The target was a bacterial glycine cleavage system H protein.

Target sequence: MSQVPEDLKYTRNHEWVRVEADGSVTVGITEHAQESLGDLVFVEPPEAGTQVQAEEACAVVESVKAASDVYAPISGEVTQGNEALADNPEAVNTDPYGDGWIMRIQPADTSEIDGLLDAAAYQELVADEG

Starting binder sequence: SRLERELREAQRDLKAFRADPERFDPEAQDRKLRALREVADRIEDEELRLAFLAVSFAGRKVNYKLKKRKRARRAAQ

All structures and all changes in binding described here were predicted by computation, and none was checked by measurement.

In the first candidate, the binder was changed by R60Y+K61I, and what followed was a severe impairment of predicted binding. On the binder's third helix, R60 had lain against the target's F42 and formed a salt bridge with its E62, while K61 had only grazed the target's V41 and F42. The variant could not be placed on the target with confidence. Both substitutions removed a positive charge, but made together they could not be judged separately. The starting binder remained the working design.

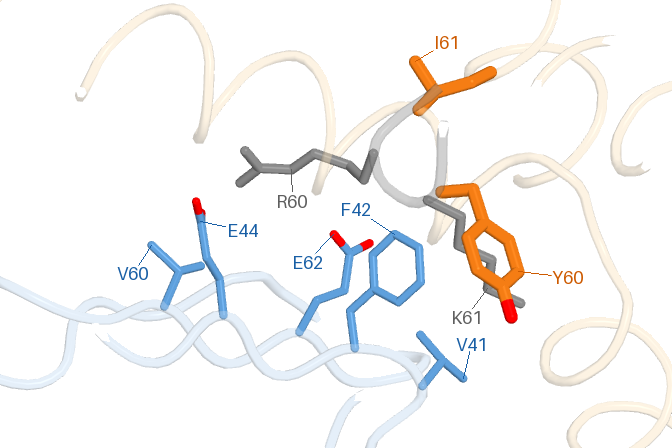
R60Y+K61I is shown with target residues V41, F42, E44, V60 and E62, with old side chains in gray, new ones in orange and the target's residues in blue. In every panel, a dashed line is a polar contact in that particular model; only those that persist from model to model count as bonds in the text.

The effect of L53V on predicted binding, judged against the working design, was a clear reduction. L53, also on the third helix, had rested on the target's V64, and with valine there the model found no reliable binding arrangement. Valine is still hydrophobic, but it is shorter and less comfortable in a helix, so it may have fallen short of its partner. Leucine stayed.

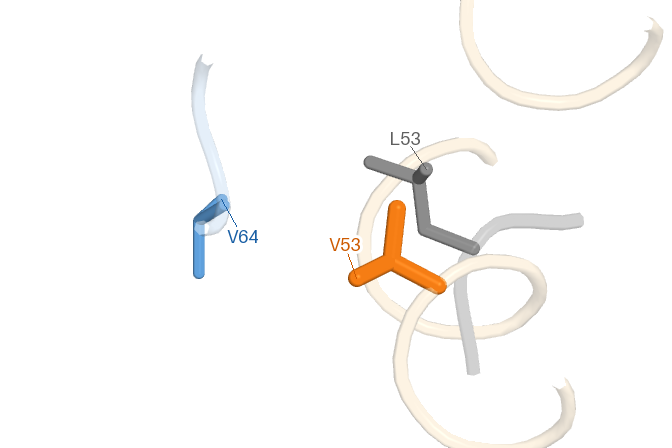
L53V is shown with the target's V64.

R69I was a computed gain for binding. This position on the binder's third helix made no lasting contact with the target, either as arginine or as isoleucine, so the contacts offered no explanation. An indirect effect on the binder's own structure was possible. R69I went into the working design.

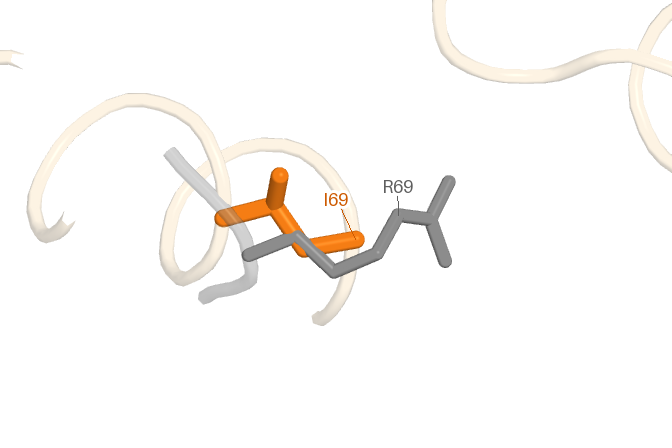
R69I is shown with no target residue close enough to be drawn.

Carrying R34M, the binder was predicted to attach far less firmly. R34, on the second helix, had formed a salt bridge with the target's D69, and the variant had no dependable position on the target. Methionine keeps a long, flexible side chain but has no charge, which suggested that a positive group mattered beside this acidic patch. The substitution was dropped.

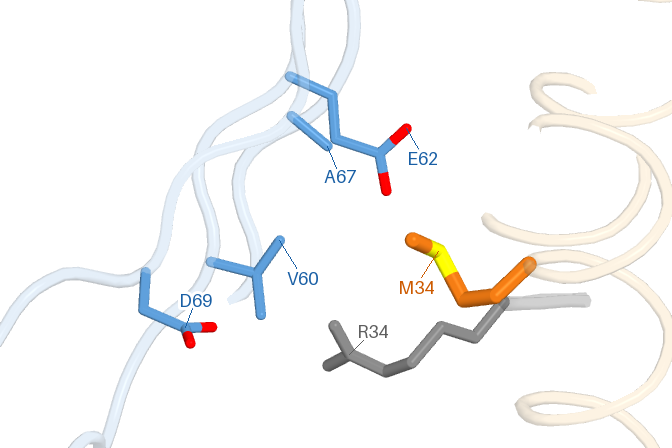
R34M is shown with target residues V60, E62, A67 and D69.

Given R71K, modelled binding stayed about level. Toward the end of the third helix, R71 had both lain against the target's E47 and formed a salt bridge with it. Lysine kept the packing, lost the bridge and made a hydrogen bond to the backbone of the target's A48, while the binder's K68 came to rest on the target's E83. These changes may have roughly cancelled, and the working design kept its arginine.

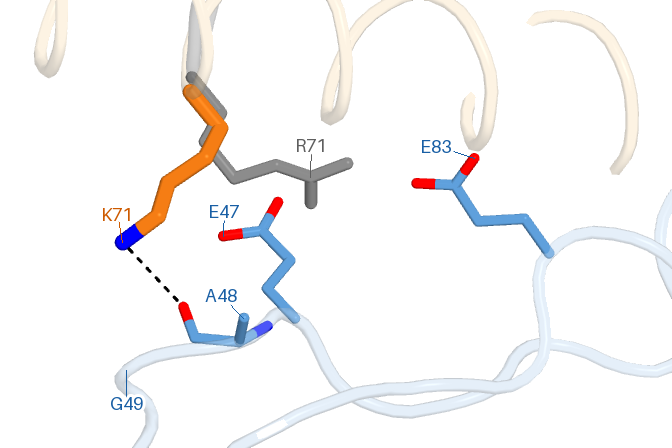
R71K is shown with target residues E47, A48, G49 and E83.

Next, the K61F variant against the working design: the variant was predicted to bind much more weakly. By now the binder's K61 lay against the target's F42. An aromatic partner for that ring might look attractive, yet no convincing complex emerged. Perhaps the site needed lysine's flexibility, or its charge near a generally acidic surface. Lysine was retained.

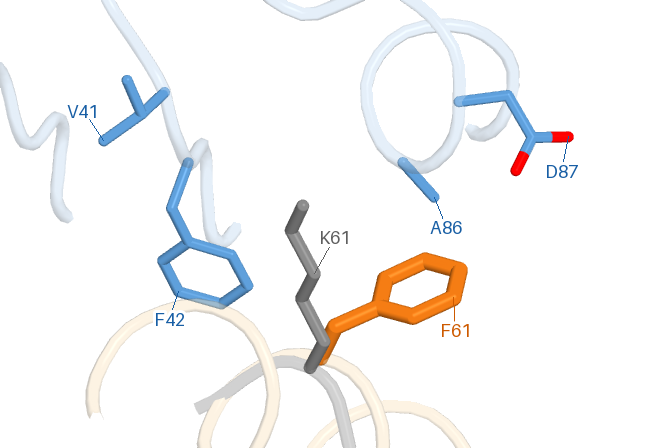
K61F is shown with target residues V41, F42, A86 and D87.

The binder was then changed by R37W, and the computed result was a major impairment of binding. From the second helix, R37 had formed a salt bridge with the target's E62, donated hydrogen bonds to the backbone of its S63 and V64, and leaned on its A66. With tryptophan, the binder's placement became uncertain. A rigid, neutral ring system presumably could not replace a charged group that served both an acid and a loop backbone. R37 stayed.

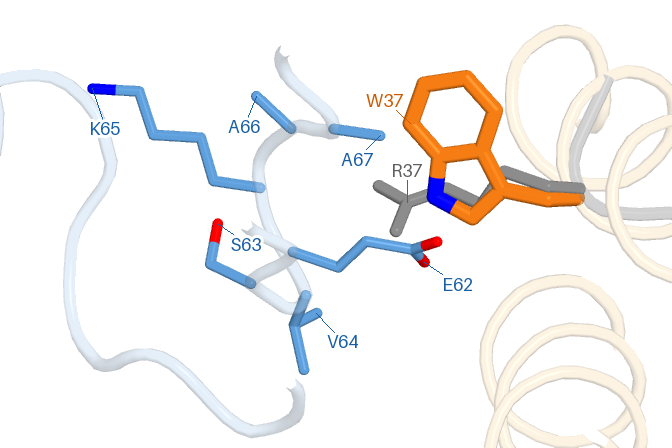
R37W, laid onto the earlier design's pose, is shown with target residues E62, S63, V64, K65, A66 and A67.

For R60F, the predicted effect on binding was a steep reduction from the working design. Arginine had done double duty here, covering the target's F42 and pairing with its E62, and the variant gave no trustworthy docked structure. Phenylalanine could in principle pack on F42 but, like the earlier tyrosine, it had no charge to offer E62. The lost salt bridge was a likely cause, and the candidate was set aside.

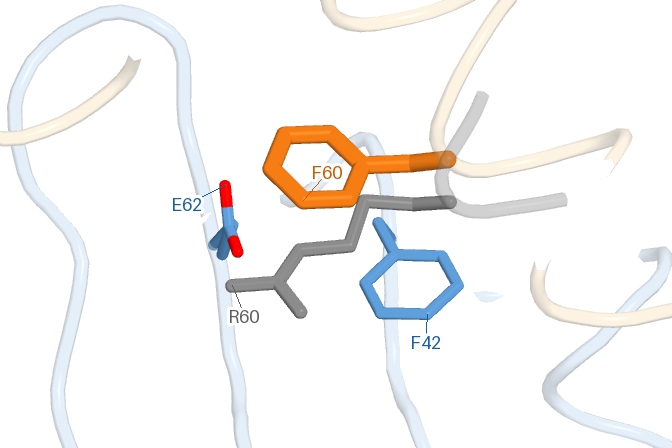
R60F, laid onto the earlier design's pose, is shown with the target's F42 and E62.

D30R was a heavy loss for predicted binding. D30, on the binder's second helix, had sat close to the target's E44, one negative charge near another. Reversing that charge might have been expected to help, but the model could no longer settle on a complex. The contacts did not explain this, although an extra arginine might have disturbed the binder's own basic residues nearby. Aspartate remained.

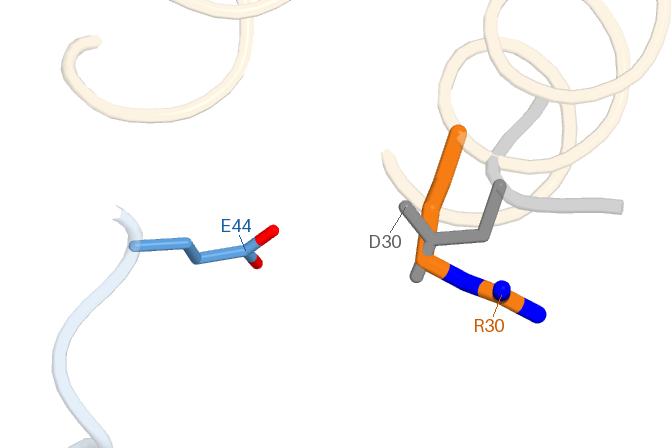
D30R is shown with the target's E44.

With K67R, the binder was expected to hold the target far less firmly. K67, on the third helix, had formed a salt bridge with the target's E44. Arginine preserved the charge, yet the variant had no well-defined binding mode. Charge alone was therefore not the explanation, and the larger, flat end of arginine may have fitted poorly where lysine's compact amine had sat. The working design was unchanged.

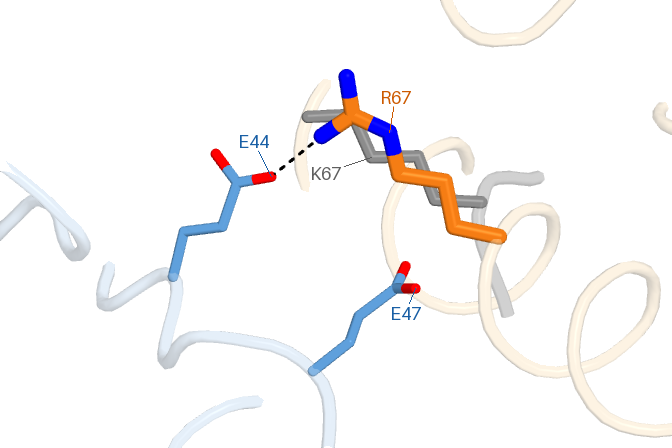
K67R is shown with the target's E44 and E47.

Predicted binding, given Y64R+K67R, dropped sharply. The binder's Y64 had spread across the target's E44, P45 and A86, next to the bridge from K67 to E44, and the double variant could not be positioned reliably. Since K67R had done comparable damage alone, this said little about the tyrosine, except that replacing it with arginine brought no rescue. Neither substitution was kept.

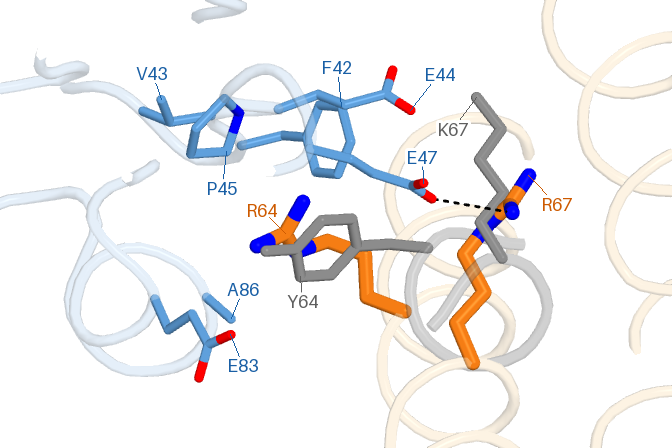
Y64R+K67R is shown with target residues F42, V43, E44, P45, E47, E83 and A86.

Then came R18Q+L36Q, and beside the working design this variant was computed to bind more tightly. Position 18 lay on the binder's first helix and position 36 on its second, and neither touched the target consistently before or after. Glutamine is polar and sits well in helices, so the benefit may have come through the binder's own fold. The contacts did not account for it, and neither substitution could be credited alone. Both joined R69I in the working design.

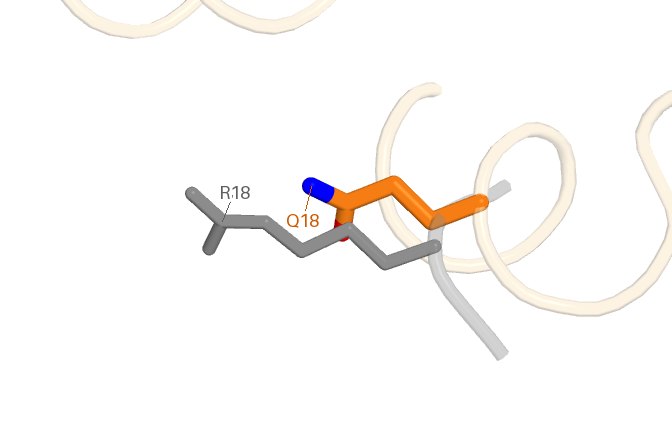
R18Q is shown with no target residue close enough to be drawn.

When the binder was changed by R34H+R37E, what followed was a drastic impairment of modelled binding. R34 had paired with the target's D69, while R37 had engaged its E62 and the stretch from S63 to A67. No credible complex remained. Histidine is shorter than arginine and mostly neutral, and glutamate would bring a negative charge toward E62, so either could have contributed. Both arginines stayed.

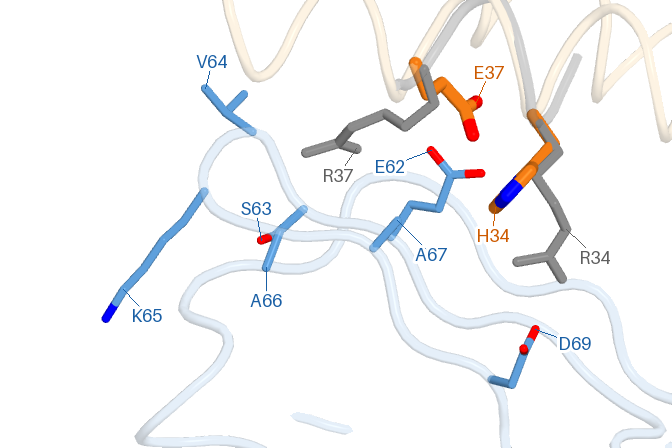
R34H+R37E, laid onto the earlier design's pose, is shown with target residues E62, S63, V64, K65, A66, A67 and D69.

The effect of R34I+R37I, judged against the working design, was a large reduction in predicted binding. The same salt bridges to the target's D69 and E62 were at stake, along with the hydrogen bonds to its loop, and again the placement was unresolved. Isoleucine's side chain can make neither kind of interaction, so this patch seemed poorly suited to a purely hydrophobic face. The pair was discarded.

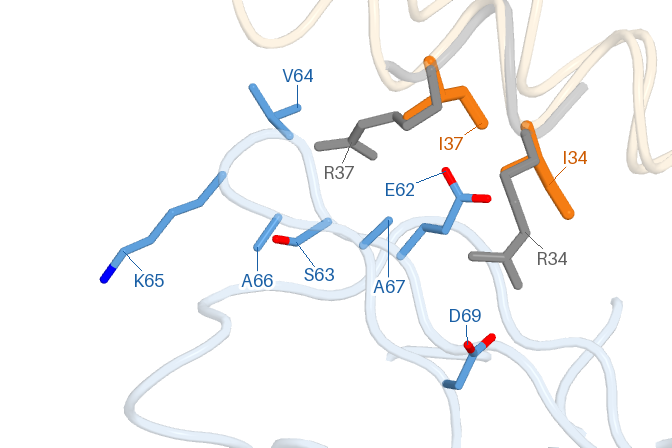
R34I+R37I, laid onto the earlier design's pose, is shown with target residues E62, S63, V64, K65, A66, A67 and D69.

R34K was roughly binding-neutral in the prediction. The arginine's salt bridge to the target's D69 disappeared, and lysine made no persistent contact in its place. Set beside the large loss with methionine, this suggested that a positive charge in the neighborhood mattered more than that particular bridge. With no clear advantage to lysine, the working design kept R34.

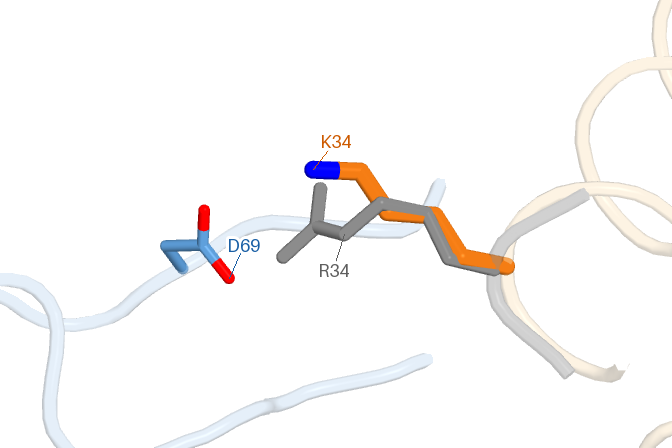
R34K is shown with the target's D69.

Carrying K61I on its own, the binder was predicted to attach much less firmly. Lysine had lain along the target's F42, and with isoleucine the model lost confidence in the complex. This substitution could thus do serious harm without the R60Y that had accompanied it earlier. As phenylalanine had fared similarly, hydrophobicity seemed no substitute for a flexible, charged side chain here. K61 stayed.

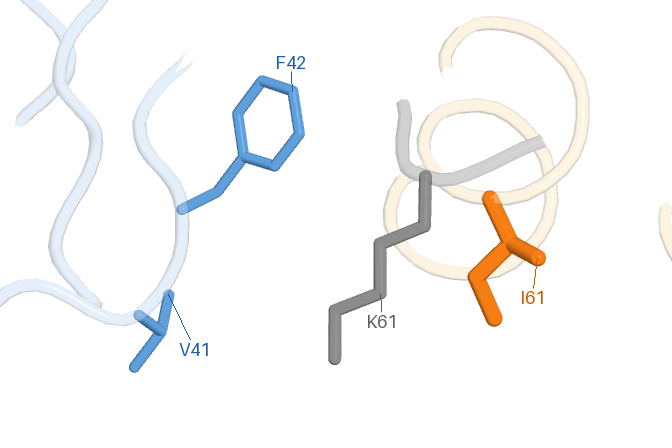
K61I, laid onto the earlier design's pose, is shown with the target's V41 and F42.

Computed binding, given S56H, rose substantially. The small serine on the third helix had made no sustained contact with the target. Histidine reached the target's E62, hydrogen-bonding to it and packing against it, and the binder's Y64 also gained contact with the target's F42. The longer polar side chain probably supplied a further partner for a glutamate already held by the binder's R37 and R60. S56H was carried forward.

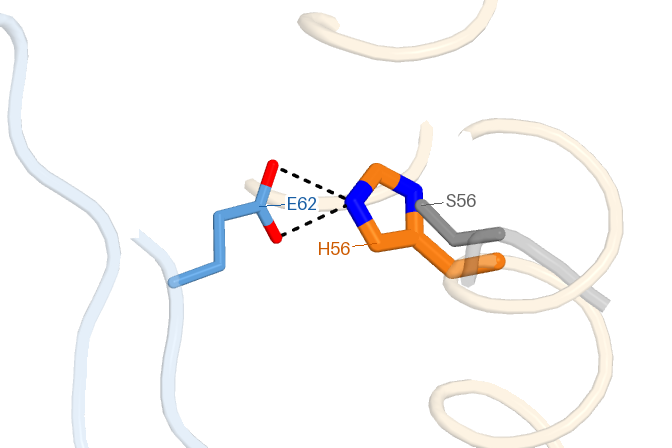
S56H is shown with the target's E62.

And the R37T variant against this working design: it was predicted to bind far more weakly. R37 had bridged to the target's E62, hydrogen-bonded to the backbone of its S63 and V64, and rested on its A66 and A67. With threonine, no secure placement was found. Although polar, threonine is short and uncharged, and like the other replacements tried here it probably could not reproduce that network. Arginine was retained.

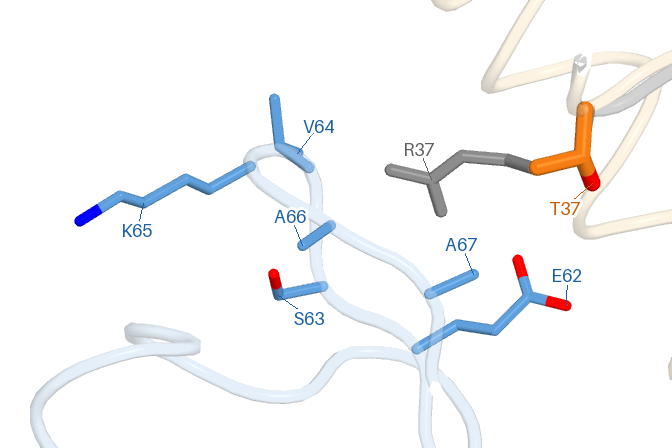
R37T, laid onto the earlier design's pose, is shown with target residues E62, S63, V64, K65, A66 and A67.

The best design overall therefore carried R18Q+L36Q+S56H+R69I. Its predicted binding was far better than that of the starting binder, and its interface was modelled with confidence.

Final binder sequence: SRLERELREAQRDLKAFQADPERFDPEAQDRKLRAQREVADRIEDEELRLAFLAVHFAGRKVNYKLKKIKRARRAAQ

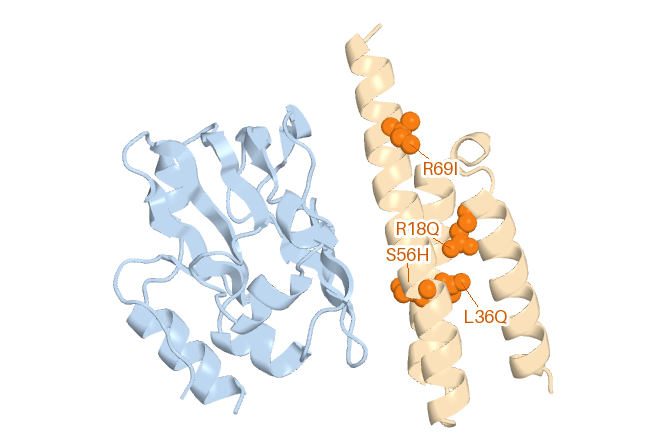
The whole final complex is shown with the target in pale blue, the binder in pale orange and the side chains that differ from the start as orange spheres.

So what did this target want? The predictions favored a basic face on the binder's second and third helices, centered on the target's E62. That meant arginine at binder position 37 to engage both the glutamate and the adjoining loop backbone, arginine at 60 to pair with it while covering the target's F42, and histidine at 56 to add a hydrogen bond. Around that center, they favored lysine at 61 beside F42, lysine at 67 opposite the target's E44, and either arginine or lysine at 34 and 71, near the target's D69 and E47 respectively. The binder's K68 also paired with the target's E83 in the final model, though it was never varied.

For packing, the predictions preferred leucine to valine at binder position 53, against the target's V64. The binder's F57 lay on the target's V41, E62 and V64, and its Y64 on the target's F42, E44, P45 and A86, but neither aromatic residue was tested by itself. Away from the interface, isoleucine at 69 and the glutamine pair at 18 and 36 were favored for reasons the contacts did not reveal.

The predictions argued against trading the basic residues at 34, 37, 60 and 61 for hydrophobic ones, and against a short polar side chain at 37. They also warned against reasoning from charge alone, since arginine at either 30 or 67 looked suited to the target's E44 and each brought a large loss in predicted binding.